# Mutating a minibinder against an Asanoa anion transporter

The target was a sodium-independent anion transporter from an unclassified Asanoa, or possibly one domain of it.

Target sequence: MSLLVTTHRVPAPAMTIAITPQGEFRSPDAQLLRDRIIAVLAATHPEHIVVDLHAVPDIDEAGIDALRDGQKLAAAQHARLMLADPEPRVREKLERRGRAAALDE

Starting minibinder sequence: LKEAVERLEKDIEKFTKRAKKNGPDEALTPKEKEKVLADWKSLAGGMKLDPSSQKFLEKEIASLEKADSISLSEAIHVSELFVIWYEKNS

Here is the predicted structure of the unmutated complex.
Amino acid sequence: MSLLVTTHRVPAPAMTIAITPQGEFRSPDAQLLRDRIIAVLAATHPEHIVVDLHAVPDIDEAGIDALRDGQKLAAAQHARLMLADPEPRVREKLERRGRAAALDE
Amino acid sequence: LKEAVERLEKDIEKFTKRAKKNGPDEALTPKEKEKVLADWKSLAGGMKLDPSSQKFLEKEIASLEKADSISLSEAIHVSELFVIWYEKNS
Repeated sequence: MSLLVTTHRVPAPAMTIAITPQGEFRSPDAQLLRDRIIAVLAATHPEHIVVDLHAVPDIDEAGIDALRDGQKLAAAQHARLMLADPEPRVREKLERRGRAAALDE
Repeated sequence: LKEAVERLEKDIEKFTKRAKKNGPDEALTPKEKEKVLADWKSLAGGMKLDPSSQKFLEKEIASLEKADSISLSEAIHVSELFVIWYEKNS
């Protein structure tokens, strides 16, 4: 309900789009983020997407899942989705989930 | 087409400030909805978009036109896509 998502092109040699969510990232926002990533991929065909997390003070499990789903969606379209500038609390949560995922069992 | 993009850039700035103040789910006024739809349709018809991007944007416009309202979040999003496309092709 409260998450604002903005999108813009970043000057770079490769086609790069920044998606900037602003506000706490909670369960209802997960689908919004997925839809925005899908729209960017479909409308602009980028080589890189950067999700800039500097304005996200906190994130829950659904938000982290949405970011990972976005990375998979981007990869399926031959694009790379990267995360940038997470606040320390968000960084810790992402690293904890990333380490668990990286331990492919 | 440049004039429509410049209007969308101004709209994005205005709507973003309003979304930060009042929340992104606030609806556009009927007059604002009519104006953004006209600009989006003009750009979709006048720009040289690749076929897949053209189809995607036309589908989004049609969906939002049929909706009871368009939120600030949606208006910002679609306007940003058109500005990005214009910059890509400039």

All structures and binding outcomes described here are computed predictions, with no affinity measurements behind them.

## Trial 1: T16W and E80L

In the binder, T16 of helix 1 grazed target L4 and T6, while E80 of helix 4 lay against target strand residues T6 and T7 and hydrogen-bonded to the T7 backbone. Predicted binding was greatly reduced, and the starting design remained the running best. The variant could not be placed reliably on the target. Leucine cannot make the glutamate's hydrogen bond, and tryptophan may have been too bulky.

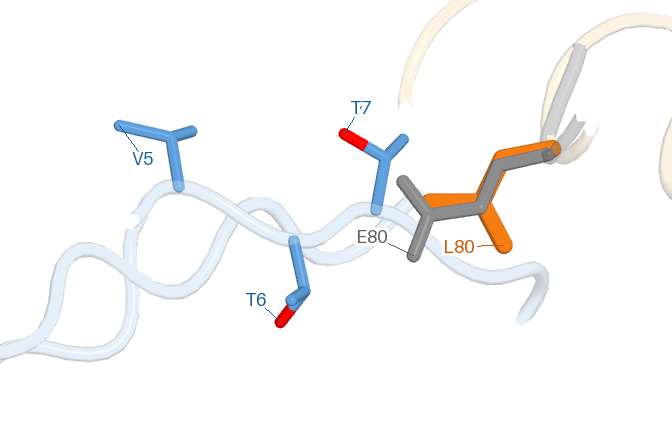
E80L near target V5, T6 and T7, overlaid on the earlier pose, with the old side chain gray, the new one orange and target residues blue. Here and below, any dashes link polar atoms that lie close in one sampled model; the text goes by what most predictions agree on, which may be fewer bonds.

## Trial 2: S52Y, E80S and E87W

Binder S52, in helix 3, hydrogen-bonded to target H45. In helix 4, E80 held the target's T7 backbone and E87 made a backbone hydrogen bond to target R9. The variant was predicted to bind more weakly. All these bonds disappeared: Y52 rested on target A42, S80 touched only T7, and W87 brushed R9. Serine was probably too short to stand in for glutamate.

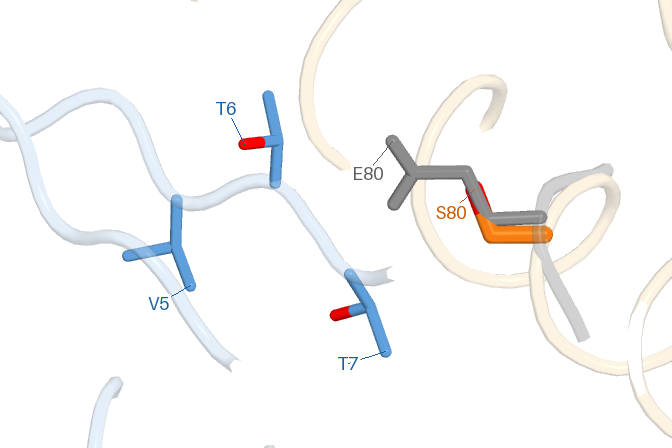
E80S beside target V5, T6 and T7.

## Trial 3: K20M and I76E

Binder K20, in helix 1, lay against target L4, and I76, in helix 4, lightly touched target L4 and T6. The pair was computed to be strongly unfavorable. M20 kept the L4 contact and E76 met T6, but binder E80 shifted toward target H8, losing T6 and its bond to the T7 backbone. Binder I84 also lost T7. A second carboxylate one helical turn from E80 may have pushed it out of place.

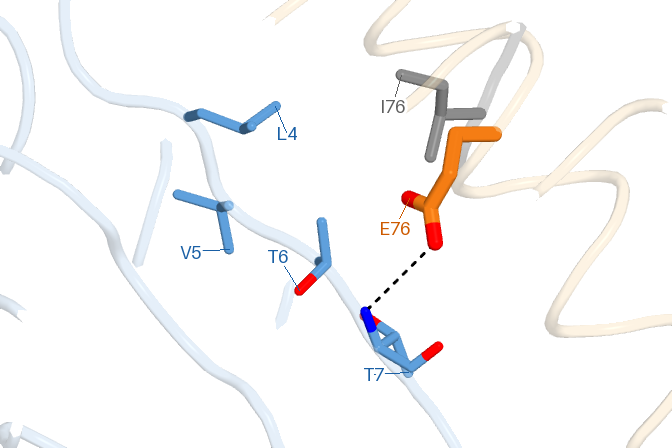
I76E beside target L4, V5, T6 and T7.

## Trial 4: F56Y and I84T

Binder F56, in helix 3, covered target helix residues A39, A42 and A43. I84, in helix 4, sat among target T7, H8, I17 and T44. Much weaker binding was predicted. Y56 no longer reached A43, and T84 kept only I17 and T44. Both mutations added a hydroxyl at a largely nonpolar contact, and threonine probably also left space unfilled.

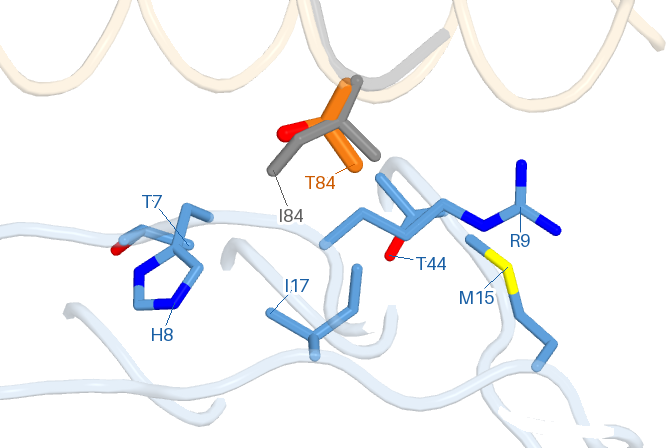
I84T among target T7, H8, R9, M15, I17 and T44.

## Trial 5: D25W, E80L and I84Q

Binder loop residue D25 had no persistent target contact, whereas E80 bonded to the target's T7 backbone and I84 nestled between the target's strands and helix. Predicted binding fell sharply, and no dependable binding arrangement emerged. Removing a hydrogen-bonding group at 80 while adding a polar amide at 84 plausibly mismatched both sites.

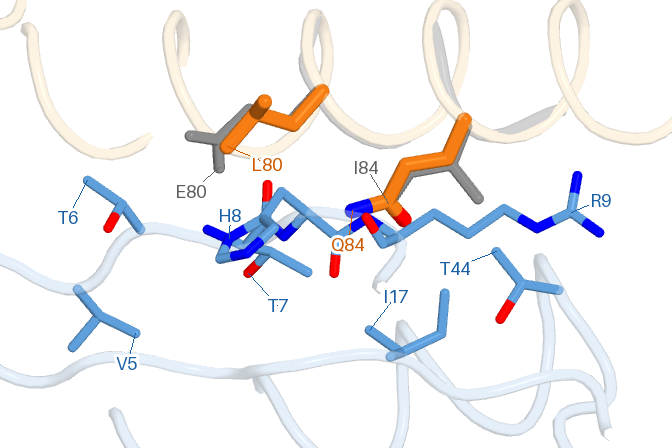
I84Q and E80L, overlaid on the earlier pose, near target T6, T7, H8, I17 and T44.

## Trial 6: E3G, A44V and H77F

Binder E3, in helix 1, and A44, in helix 2, made no lasting contact with the target, while H77, in helix 4, leaned on target R36. The variant was predicted to bind more tightly and became the running best, carrying all three mutations forward.

F77 retained R36 and also reached target T7, A39 and V40, and binder W85 gained a hydrogen bond to the target's A43 backbone. G3 and V44 stayed out of contact. The larger, nonpolar ring spanning strand and helix was the likeliest cause, although it was not tested alone.

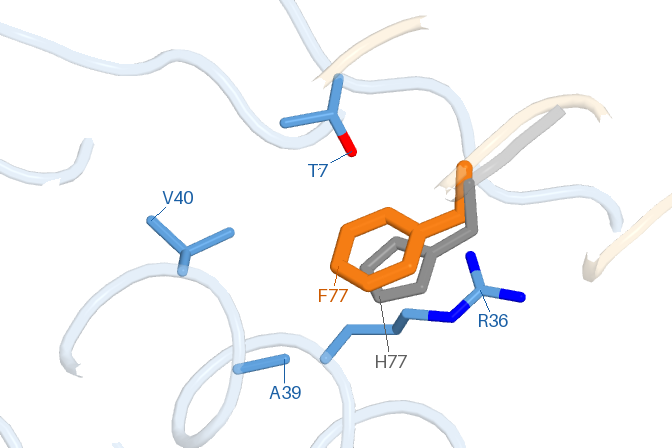
H77F among target T7, R36, A39 and V40.

## Trial 7: F56H and F77H

Binder F56 covered target A39, A42 and A43, and F77 spanned target T7, R36, A39 and V40. With histidine at both positions, predicted binding was reduced. H56 kept only A39, and H77 only R36. The smaller, more polar rings apparently buried less of the target helix.

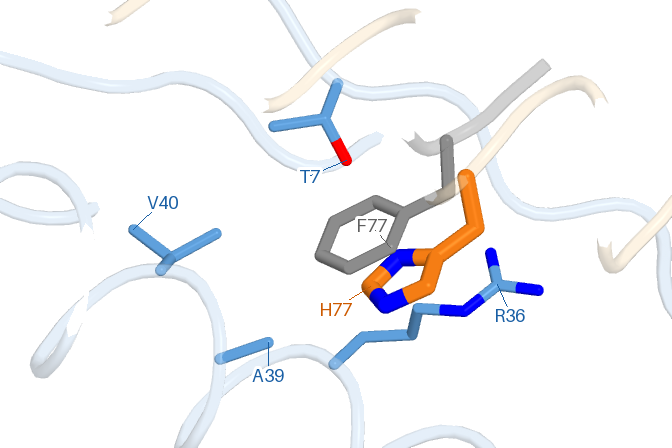
F77H among target T7, R36, A39 and V40.

## Trial 8: S53A and F56H

Binder S53, in helix 3, touched target A43 and hydrogen-bonded to its backbone and to target H45. Nearby F56 lay over the target's alanine patch. This combination was computed to be unfavorable. A53 still touched A43 but lost the bonds, and H56 reached A39 and A42 without A43. Binder W85 gained contact with target T44. The recurrence of F56H in a weaker variant suggested that histidine suited the patch poorly.

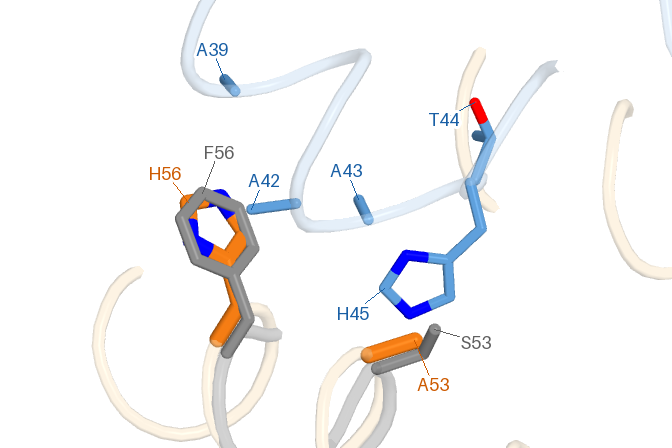
S53A and F56H beside target A39, A42, A43, T44 and H45.

## Trial 9: F77L, E80R and L81I

Along binder helix 4, F77 bridged the target's strand and helix, E80 bonded to its T7 backbone, and L81 touched its A43. The variant was predicted to bind far more weakly, and its position on the target was uncertain. Arginine's reversal of the charge at 80 was a plausible cause, but the lost ring at 77 and the branching at 81 could also have mattered.

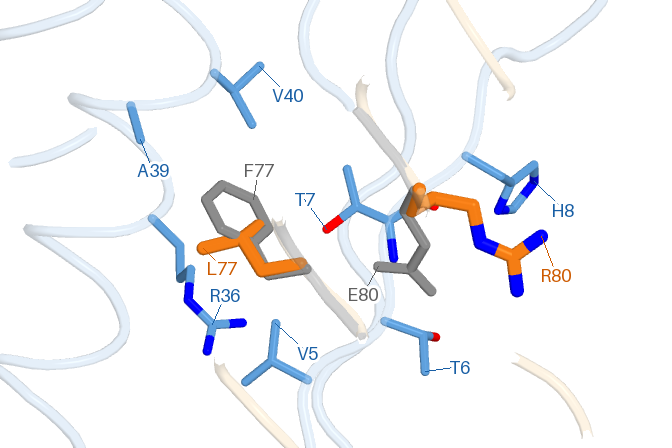
F77L and E80R, overlaid on the earlier pose, near target T6, T7, R36, A39 and V40.

## Trial 10: K20Y and P24Q

Binder K20 rested on target L4, and loop residue P24 lay against target M1, S2 and L4. These mutations were computed to be highly unfavorable. Y20 kept L4 and added a hydrogen bond to target Q22, but Q24 only skimmed M1, and binder D25 lost a hydrogen bond to target S2. The rigid proline may have shaped the loop to fit the target's N-terminus.

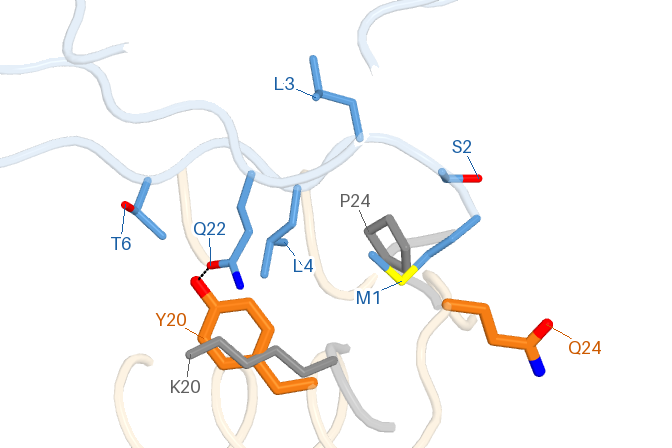
K20Y and P24Q near target M1, S2, L4 and Q22.

## Trial 11: S52R, F56M and E80I

Binder S52 bonded to target H45, F56 covered the target's alanine patch, and E80 bonded to its T7 backbone. Predicted binding was greatly reduced. No trustworthy complex was obtained, so the new contacts were unknown. Like the earlier replacements of E80, isoleucine removed the carboxylate, although here flexible methionine also displaced a flat ring.

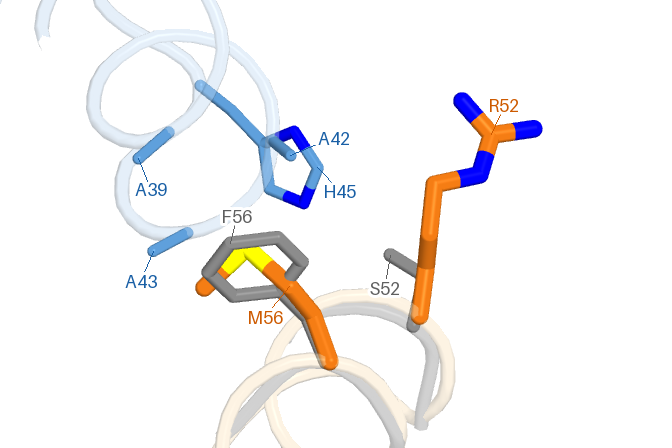
F56M and S52R, overlaid on the earlier pose, near target A39, A42, A43 and H45.

## Trial 12: L57R and E74R

Binder L57, in helix 3, grazed target A43, and E74, in helix 4, grazed target R36. The double mutant was predicted to bind more weakly. R57 remained marginal, R74 made no stable contact, and binder W85 lost its bond to the A43 backbone. Repulsion between R74 and the target's R36 may have contributed.

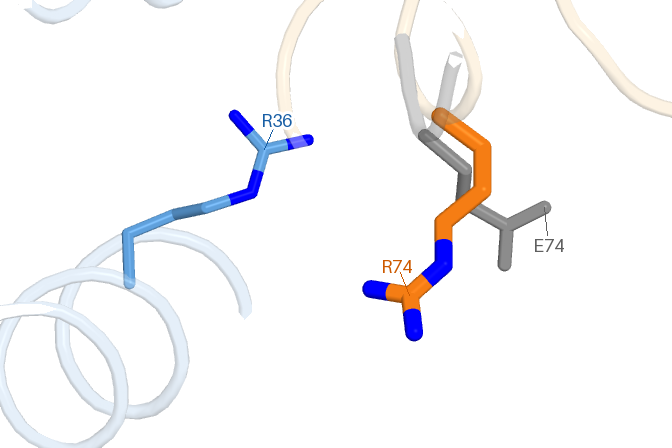
E74R near target R36.

## Trial 13: E74D and Y86D

In binder helix 4, E74 had only slight contact with target R36, and Y86 had no regular target partner. Predicted binding was improved, and both mutations entered the running best. D74 formed a salt bridge with R36, while D86 stayed clear of the target. The shorter acid probably positioned its charge better, though a contribution from Y86D could not be excluded.

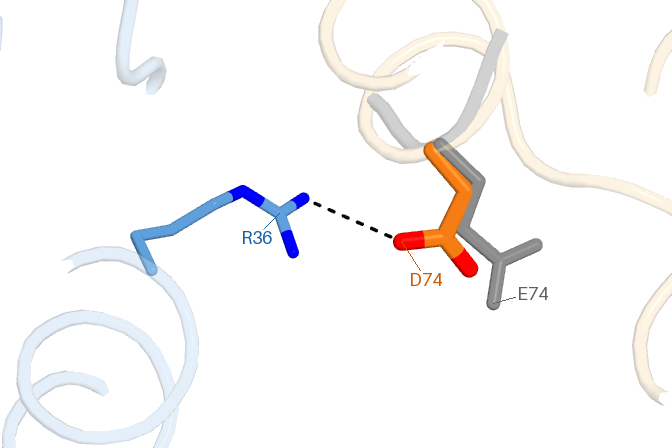
E74D near target R36.

## Trial 14: L57F and D74Q

Binder L57 now rested against target A43, and D74 paired with target R36. Changing both was computed to be unfavorable. F57 still touched A43, but binder S53 no longer rested against it, and Q74 merely brushed R36. A neutral amide cannot form a salt bridge, which likely accounted for some of the loss.

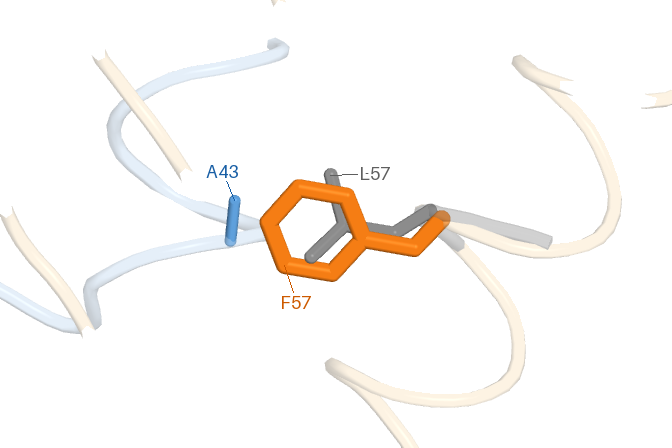
L57F beside target A43.

## Trial 15: E58K and W85L

Binder E58, in helix 3, had no sustained target contact, and W85, in helix 4, hydrogen-bonded to the target's A43 backbone. Tighter binding was predicted, and the running best took on both mutations. L85 gave up the bond and settled against target T44, K58 stayed out of contact, and binder A19 lost target L4. Leucine may have fitted the end of the target helix better, but the contacts did not clearly explain the gain.

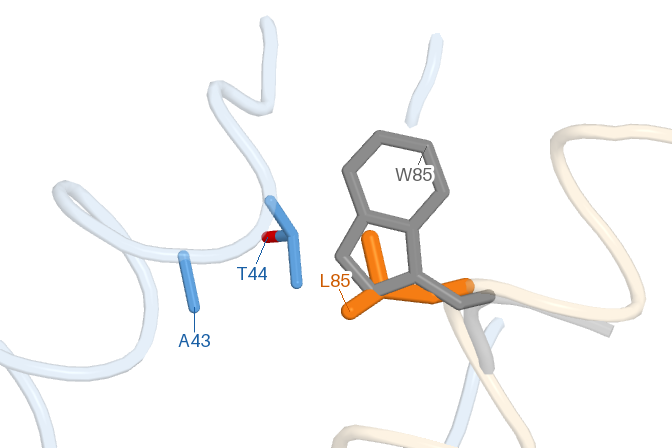
W85L beside target A43 and T44.

## Trial 16: K20P, D74V and F77Y

Binder K20 touched target L4, D74 formed the salt bridge with target R36, and F77 spanned target T7, R36, A39 and V40. Predicted binding was reduced. P20 kept L4 and binder A19 regained it, but V74 scarcely met R36, Y77 retained only R36, and binder S73 lost its backbone hydrogen bond to that arginine. The loosened hold around R36 was a likely cause, and proline may also have strained helix 1.

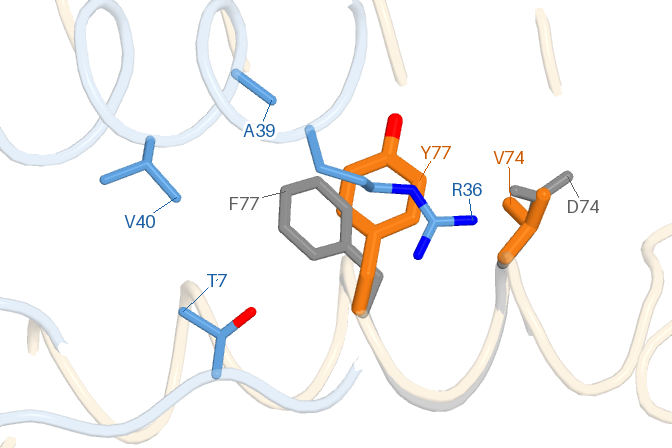
F77Y and D74V near target T7, R36, A39 and V40.

## Trial 17: S52D, F77H and L85V

Binder S52 bonded to target H45, F77 lay between the target's strand and helix, and L85 touched target T44. Predicted binding was essentially unchanged, and the running best was kept. D52 lost steady contact, H77 touched R36 and A39, and V85 grazed A43 and T44. Binder A19 regained target L4, and S53 gained a bond to the target's A42 backbone. These gains may have offset the losses, and phenylalanine at 77 was evidently not indispensable.

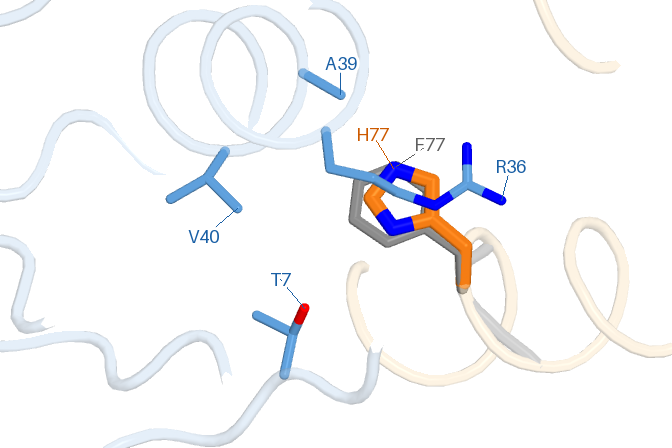
F77H among target T7, R36, A39 and V40.

## Trial 18: L57M, F77I and L81Q

Binder L57 touched target A43, F77 reached from target T7 to V40, and L81 rested on V40. The variant was predicted to bind much more weakly. I77 kept only T7 and R36, while Q81 left V40, touched A43 and bonded to the A39 backbone. M57 and binder S53 both eased away from A43. Binder A19 regained target L4 and E80 added a bond to T7, but these gains apparently could not repay the loss of nonpolar cover over V40.

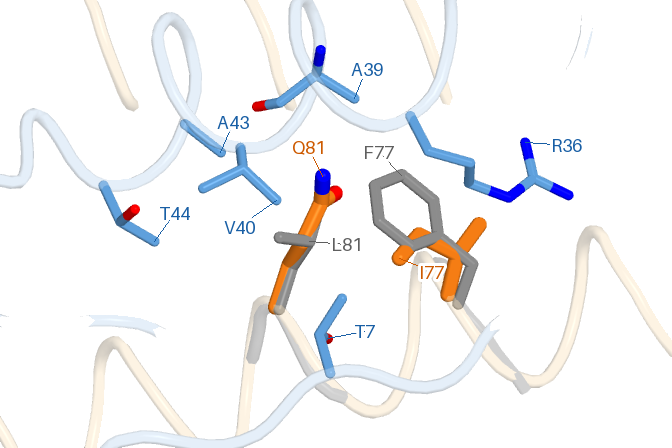
F77I and L81Q near target T7, R36, A39, V40 and A43.

## Trial 19: D50L and S53P

Binder loop residue D50 and helix 3 residue S53 both hydrogen-bonded to target H45, and S53 also bonded to the target's A43 backbone. Predicted binding stayed about level, so neither mutation was retained. L50 only brushed H45, P53 lay against A43 and H45, and binder S52 lost its H45 bond too. These hydrogen bonds seemed to add little, or proline's contacts made up for them.

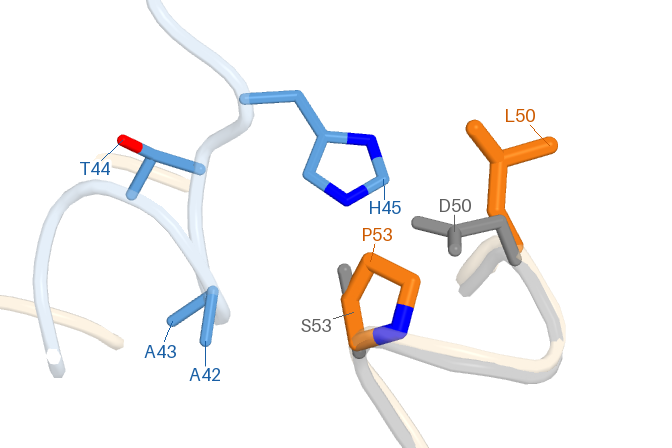
S53P and D50L beside target A42, A43, T44 and H45.

## What the target wants from a binder

The best design came from trial 15 and carried E3G, A44V, E58K, E74D, H77F, W85L and Y86D. It was predicted to bind far more tightly than the starting design, with a confidently modelled interface.

Final sequence: LKGAVERLEKDIEKFTKRAKKNGPDEALTPKEKEKVLADWKSLVGGMKLDPSSQKFLKKEIASLEKADSISLSDAIFVSELFVILDEKNS

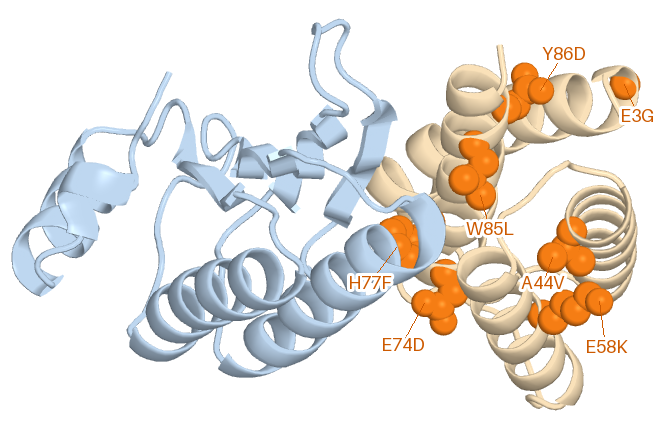
The final complex, with the target pale blue, the binder pale orange and side chains that differ from the start shown as orange spheres.

Because mutations always came in groups, the preferences at single positions are inferences. The predictions favored an interface carried mainly by binder helix 4, with glutamate at 80 bonding to the target's T7 backbone and a short acid at 74 pairing with target R36. Around them they favored nonpolar side chains: phenylalanine at 77 and leucine at 81 over target V40, isoleucine at 84 against target I17 and T44, and leucine at 85 beside T44. Binder F56 suited the target's A39, A42 and A43 patch, and P24 its N-terminus. The hydrogen bonds to target H45 appeared more replaceable.

The predictions argued against replacing E80 or P24, placing a second acid at 76, removing or reversing the charge at 74, and putting polar side chains at 56, 81 or 84.